Interface edits in a minibinder against 7-alpha-hydroxysteroid dehydrogenase

The starting design is a 71-residue minibinder modelled with its sheet against a gammaproteobacterial 7-alpha-hydroxysteroid dehydrogenase sequence. All structures and binding effects here come from prediction, not laboratory measurement.

Target: MITQSLLSLTDKTALVTGGAAGIGKASALILAQAGANVMIADLNLEAAEHTAEEIKKLTGRNIEYVACNILQDDQLVNAVNKTIETFGQIHILVNNAGGGRWP

Starting binder: DDLDADDWEPMGEMVNIDILDDDTGETISYYGLLMRRSAGNVTRYGLLLIPMEGDDEDDRLFVAPEFDDDQ

Backbone model:
Amino acid sequence: MITQSLLSLTDKTALVTGGAAGIGKASALILAQAGANVMIADLNLEAAEHTAEEIKKLTGRNIEYVACNILQDDQLVNAVNKTIETFGQIHILVNNAGGGRWP
Amino acid sequence: DDLDADDWEPMGEMVNIDILDDDTGETISYYGLLMRRSAGNVTRYGLLLIPMEGDDEDDRLFVAPEFDDDQ
Repeated sequence: MITQSLLSLTDKTALVTGGAAGIGKASALILAQAGANVMIADLNLEAAEHTAEEIKKLTGRNIEYVACNILQDDQLVNAVNKTIETFGQIHILVNNAGGGRWP
Repeated sequence: DDLDADDWEPMGEMVNIDILDDDTGETISYYGLLMRRSAGNVTRYGLLLIPMEGDDEDDRLFVAPEFDDDQ
């Protein structure tokens, strides 16, 4: 079923909305384990911080976090800007919370 | 370091993933299907990326941990 080579994400940056828990957290971990820098964006800042620290410990990758209510355009823009300021660029956007926007 | 596809199973959960192609500047949208592989007492997770447009299986990508077989 799956016979393709593993995709390395070294030097890539992912913004993961809804990334503090559930499938968003799983996605963030997988992307980090594949080499990516990851920004965890979540409405719950404390949960985002805990998840970012956990994934950083597990992977040794650059994992950061930001509070973001994706239903408010200004907060989503802020999360995008923080990701670019922190990591230089965004290559991957994970839309987990059902409302994330990528321009 | 290709993985045997028969060892990975879908978990039934999906996310939407957009990936920027560095060469063209184009953004490609995927469904990311959460996948699981268990070997002994170790469980690994991966994402099968299925392009939202088109139905060519050759365009699918797989993202998994950068691990050696004996990890």

The binder's second strand pairs with target His91 to Asn95, and its fifth runs beside target Leu7. Binder Leu34, Tyr45 and Leu47 cover the target helix bearing Ile23 and Ile30. Each mutant is compared with the template, the best design so far. Edited positions are always the binder's.

With serine in place of Asp1 and valine in place of Leu3, predicted binding improves. Ser1 gains a backbone hydrogen bond to target Leu6. Val3 bonds to the backbone of target Gln4, which leucine only grazed, and rests against Leu6. This mutant becomes the template.

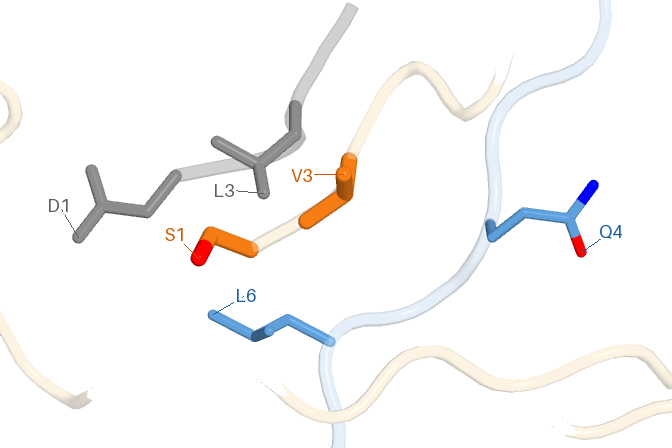
Serine in place of Asp1 and valine in place of Leu3 beside target Gln4 and Leu6, with old side chains gray, new ones orange and target residues blue. In every panel, a dashed line is a polar contact in that particular model; the text follows the consensus of the predictions, so the two can differ.

Proline in place of Val3, with tryptophan in place of Leu48, appears unfavorable in the model. Both positions lose steady contact, including with target Gln4. Proline lacks an amide hydrogen, which may disrupt strand pairing.

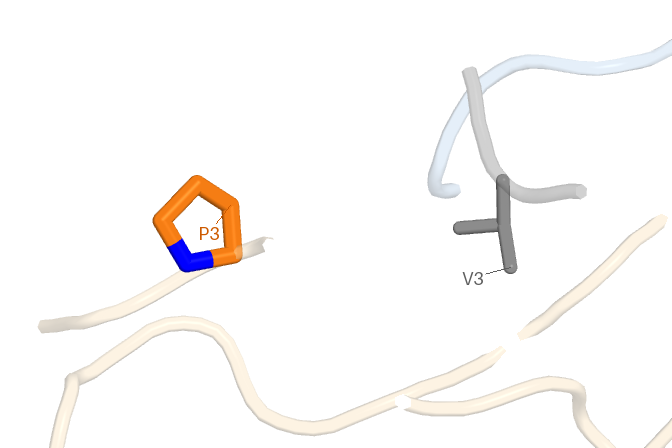
Proline in place of Val3, with the old binder laid onto the new pose and no target residue near enough to draw.

Valine in place of Ile17 and glutamine in place of Ile19 give a worse prediction than the template. The isoleucines lay against target Val94 and Ile92, whereas their shorter or more polar replacements only brush that strand. Binder Asp22 also loses its salt bridge to target Lys12.

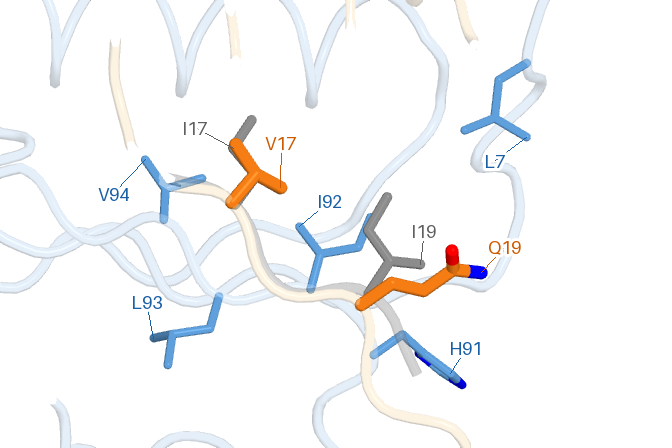
Valine in place of Ile17 and glutamine in place of Ile19, with target His91 to Val94.

With threonine in place of Met14 and lysine in place of Glu57, the predicted grip neither tightens nor loosens. Methionine's contact with target Trp102 disappears, suggesting it is dispensable, and residue 57 stays marginal with either charge. The template is kept.

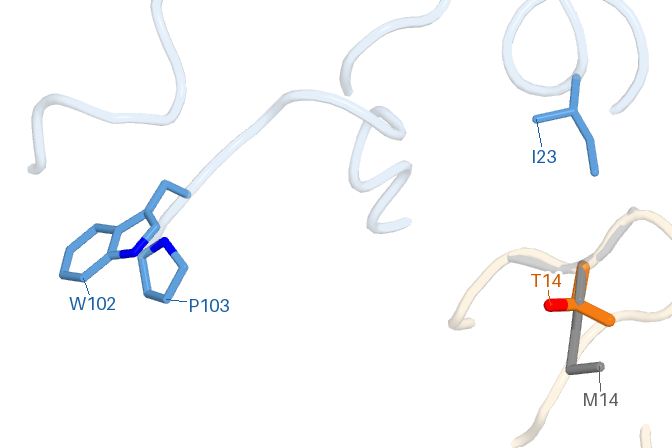
Threonine in place of Met14, with target Ile23, Trp102 and Pro103.

For leucine in place of Asp2, arginine in place of Leu47 and leucine in place of Phe62, computed affinity falls sharply. Leu2 leaves target Thr3, while Leu62 keeps its backbone bonds. Arg47 hydrogen-bonds to target Ser27 but puts a charge against Ile30, and binder Leu34 loses the helix. Arginine is a plausible cause, though not tested alone.

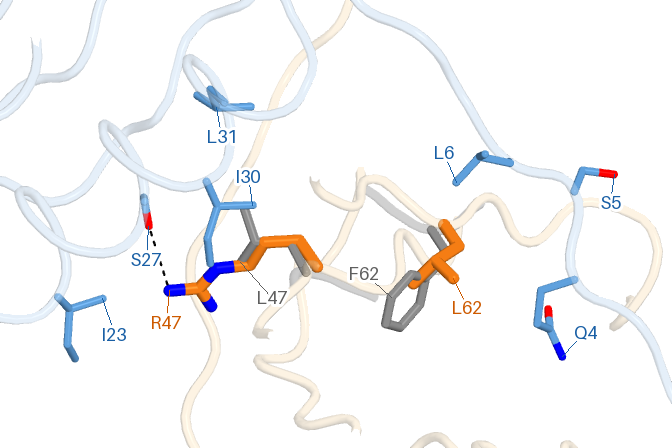
Arginine in place of Leu47 and leucine in place of Phe62, with target Gln4 to Leu6, Ser27 and Ile30.

Once isoleucine stands in place of Asp2, valine in place of Glu57 and methionine in place of Val63, the modelled interaction weakens. Ile2 has no steady partner, and Val57 remains peripheral. Met63 trades target Ile30 for Leu9 and Leu31, and binder Val3 loses its backbone bond.

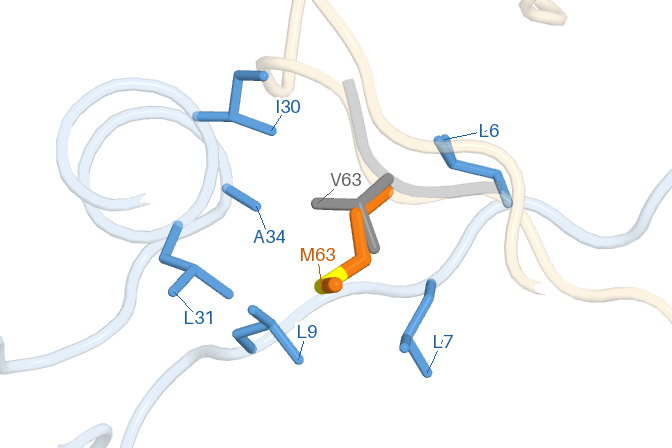
Methionine in place of Val63, with target Leu7, Leu9, Ile30 and Leu31.

With asparagine in place of Asp4, leucine in place of Ala5 and isoleucine in place of Thr27, predicted binding improves. Asn4 stays against target Met1. Where alanine hardly reached, Leu5 lies against target Ile2 and Gln4 and bonds to the Ile2 backbone. Ile27 newly meets target Trp102. Added nonpolar contact probably helps, and all three edits enter the template.

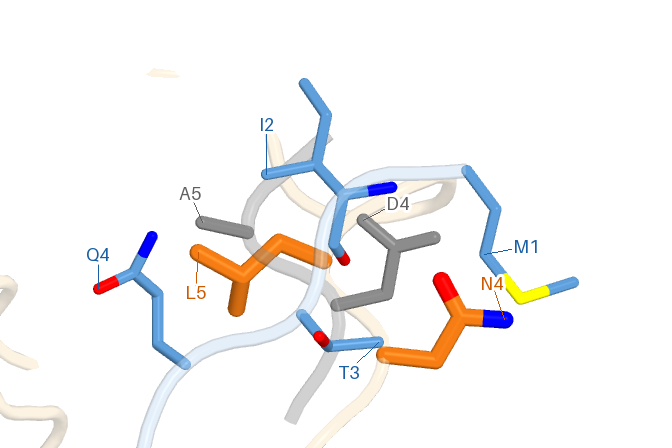
Asparagine in place of Asp4 and leucine in place of Ala5, with target Met1 to Gln4.

Isoleucine in place of Val3, with methionine in place of Gly46, seems unfavorable in the model. Backbone bonds from binder positions 3 and 5 to target Gln4 and Ile2 vanish, while Met46 skims target Ile30 just as glycine did. Extra bulk at either position may disturb the pairing.

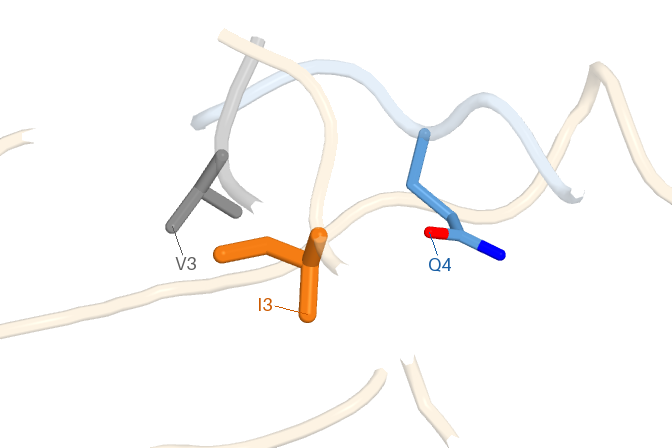
Isoleucine in place of Val3, with target Gln4.

Arginine in place of Asp6 and asparagine in place of Leu49 give a far worse prediction. Neither holds a target contact, whereas Asp6 lay against target Met1 and Leu49 grazed target Leu7. The pose shifts and the terminal strands slip out of register, with binder Val3 now bonding to target Ile2.

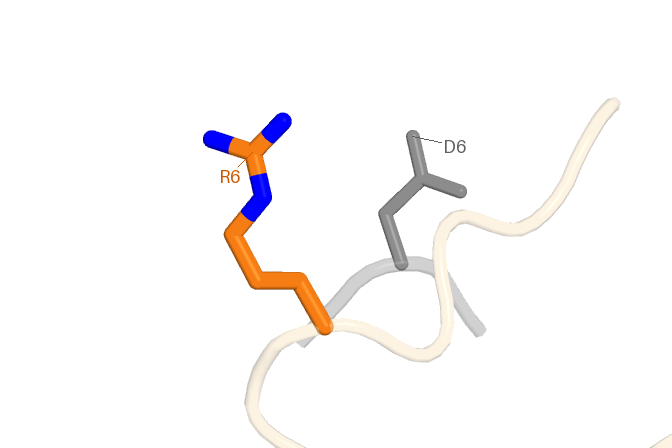
Arginine in place of Asp6, with the old binder laid onto the new pose and no target residue near enough to draw.

With proline in place of Asn16, phenylalanine in place of Leu47 and isoleucine in place of Phe62, the modelled grip is about the same. Pro16 retains the backbone bond to target Asn95, presumably through its carbonyl. Phe47 covers target Ser27 and Ile30 as leucine did, and Ile62 keeps its bonds to target Ser5 and Leu7. The template stands.

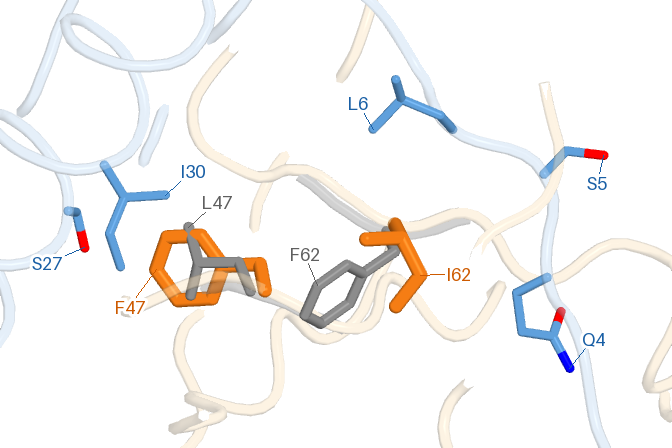
Phenylalanine in place of Leu47 and isoleucine in place of Phe62, with target Gln4 to Leu6, Ser27 and Ile30.

For isoleucine in place of Ser1 and serine in place of Leu5, computed affinity declines. Ile1 moves its backbone bond from target Leu6 to Gln4, and Ser5 loses leucine's hold on target Ile2 and Gln4. A small polar side chain may be unable to anchor this end.

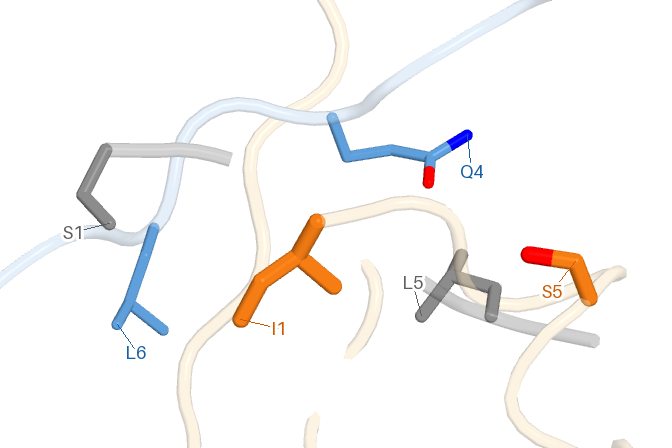
Isoleucine in place of Ser1 and serine in place of Leu5, with target Gln4 and Leu6 and the old binder laid onto the new pose.

Once glutamate stands in place of Ile19 and leucine in place of Arg60, the predicted interaction weakens. Leu60 loses arginine's contact with target Gln4. Glu19, like glutamine earlier, gives up target Ile92, suggesting that this spot prefers a nonpolar partner.

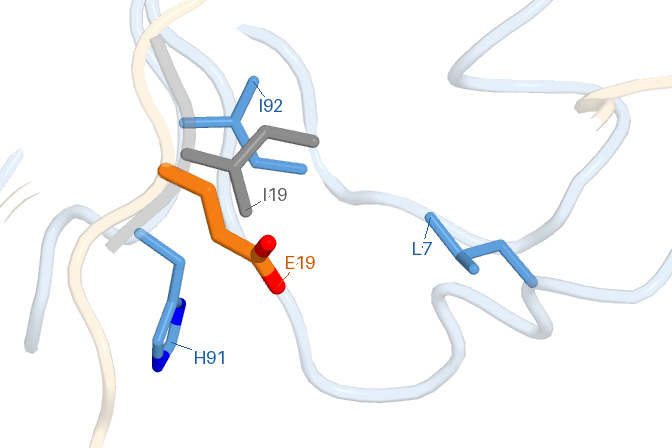
Glutamate in place of Ile19, with target Leu7, His91 and Ile92.

With asparagine in place of Gly40 and glutamine in place of Pro65, predicted binding improves. Residue 40 remains without a target partner, and Gln65 meets target Gln33 as proline did. Binder Glu66 gains target Leu6 but loses its bond to Gln33 and its salt bridge to target Arg61. These contacts do not explain the gain. Both edits are carried forward.

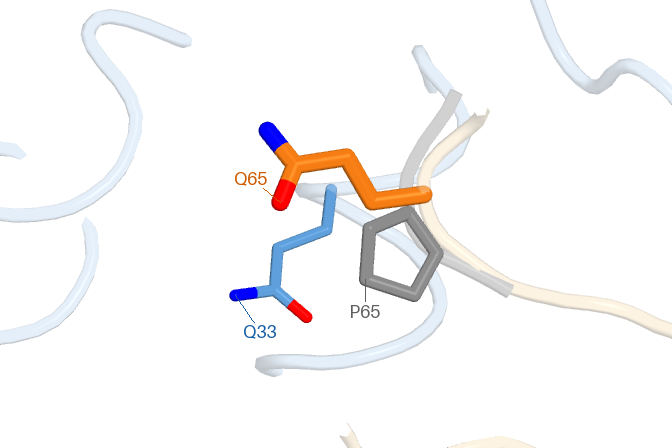
Glutamine in place of Pro65, with target Gln33.

Leucine in place of Asp2, with phenylalanine in place of Asp18, appears inconsequential in the model and is not kept. Position 2 stays marginal. Phe18 preserves the backbone bond to target Leu93 and leans on that residue instead of Trp102.

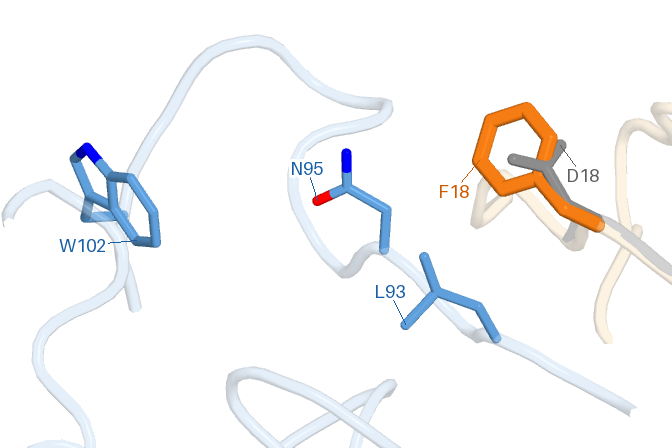
Phenylalanine in place of Asp18, with target Leu93, Asn95 and Trp102.

Isoleucine in place of Leu5, tryptophan in place of Asp6 and valine in place of Asn16 give a worse prediction. Val16 still bonds to target Asn95, but Ile5 loses target Gln4, and Trp6 lacks aspartate's hydrogen bond to the target Ile2 backbone. The cost probably arises near the terminus.

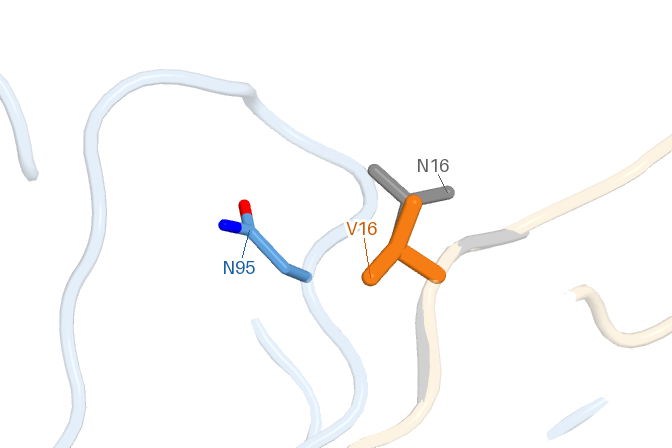
Valine in place of Asn16, with target Asn95.

With methionine in place of Ile17 and arginine in place of Glu66, the predicted grip loosens. Met17 reaches target Ile92 as well as Val94. Arg66 leaves target Leu6 for Thr10 and Ala34 but approaches target Arg61, where repulsion may outweigh the new contacts.

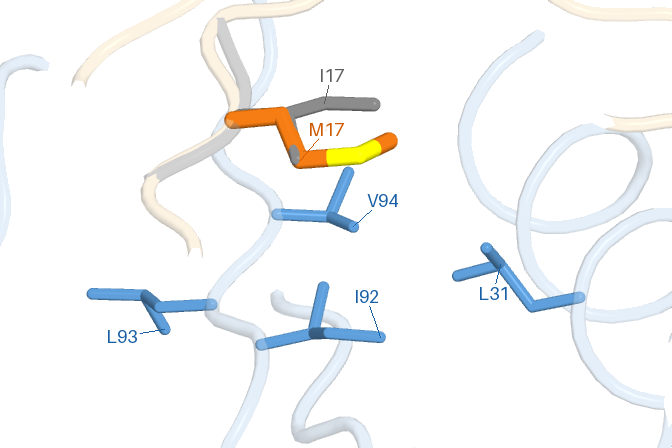
Methionine in place of Ile17, with target Leu31 and Ile92 to Val94.

The best design carries Ser1, Val3, Asn4, Leu5, Ile27, Asn40 and Gln65. It is predicted to bind far better than the start, with a confidently modelled interface.

Best design: SDVNLDDWEPMGEMVNIDILDDDTGEIISYYGLLMRRSANNVTRYGLLLIPMEGDDEDDRLFVAQEFDDDQ

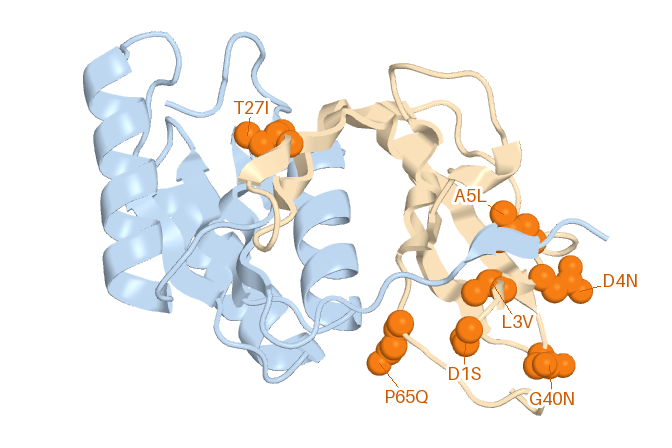
The whole final complex, with the target pale blue, the binder pale orange and side chains that differ from the start as orange spheres.

The predictions favor a binder that pairs with two target segments, Met1 to Leu7 and His91 to Asn95. Along the first, they favor binder Ser1, Val3 for backbone pairing, Leu5 for nonpolar cover and Asp6 as a hydrogen-bond partner. Along the second, they favor isoleucine at binder positions 17 and 19, against target Val94 and Ile92. Binder Leu34, Tyr45, Leu47 and Val63 cover the target helix with largely nonpolar surfaces, and Ile27 meets target Trp102. Binder positions 16, 18 and 62 bond through their backbones and seem more tolerant.

Because edits came in groups, individual effects remain inferences. The predictions argue against proline or added bulk at binder position 3, serine or isoleucine at 5, arginine or tryptophan at 6, polar residues at 19, and positive charge beside target Ile30 or Arg61.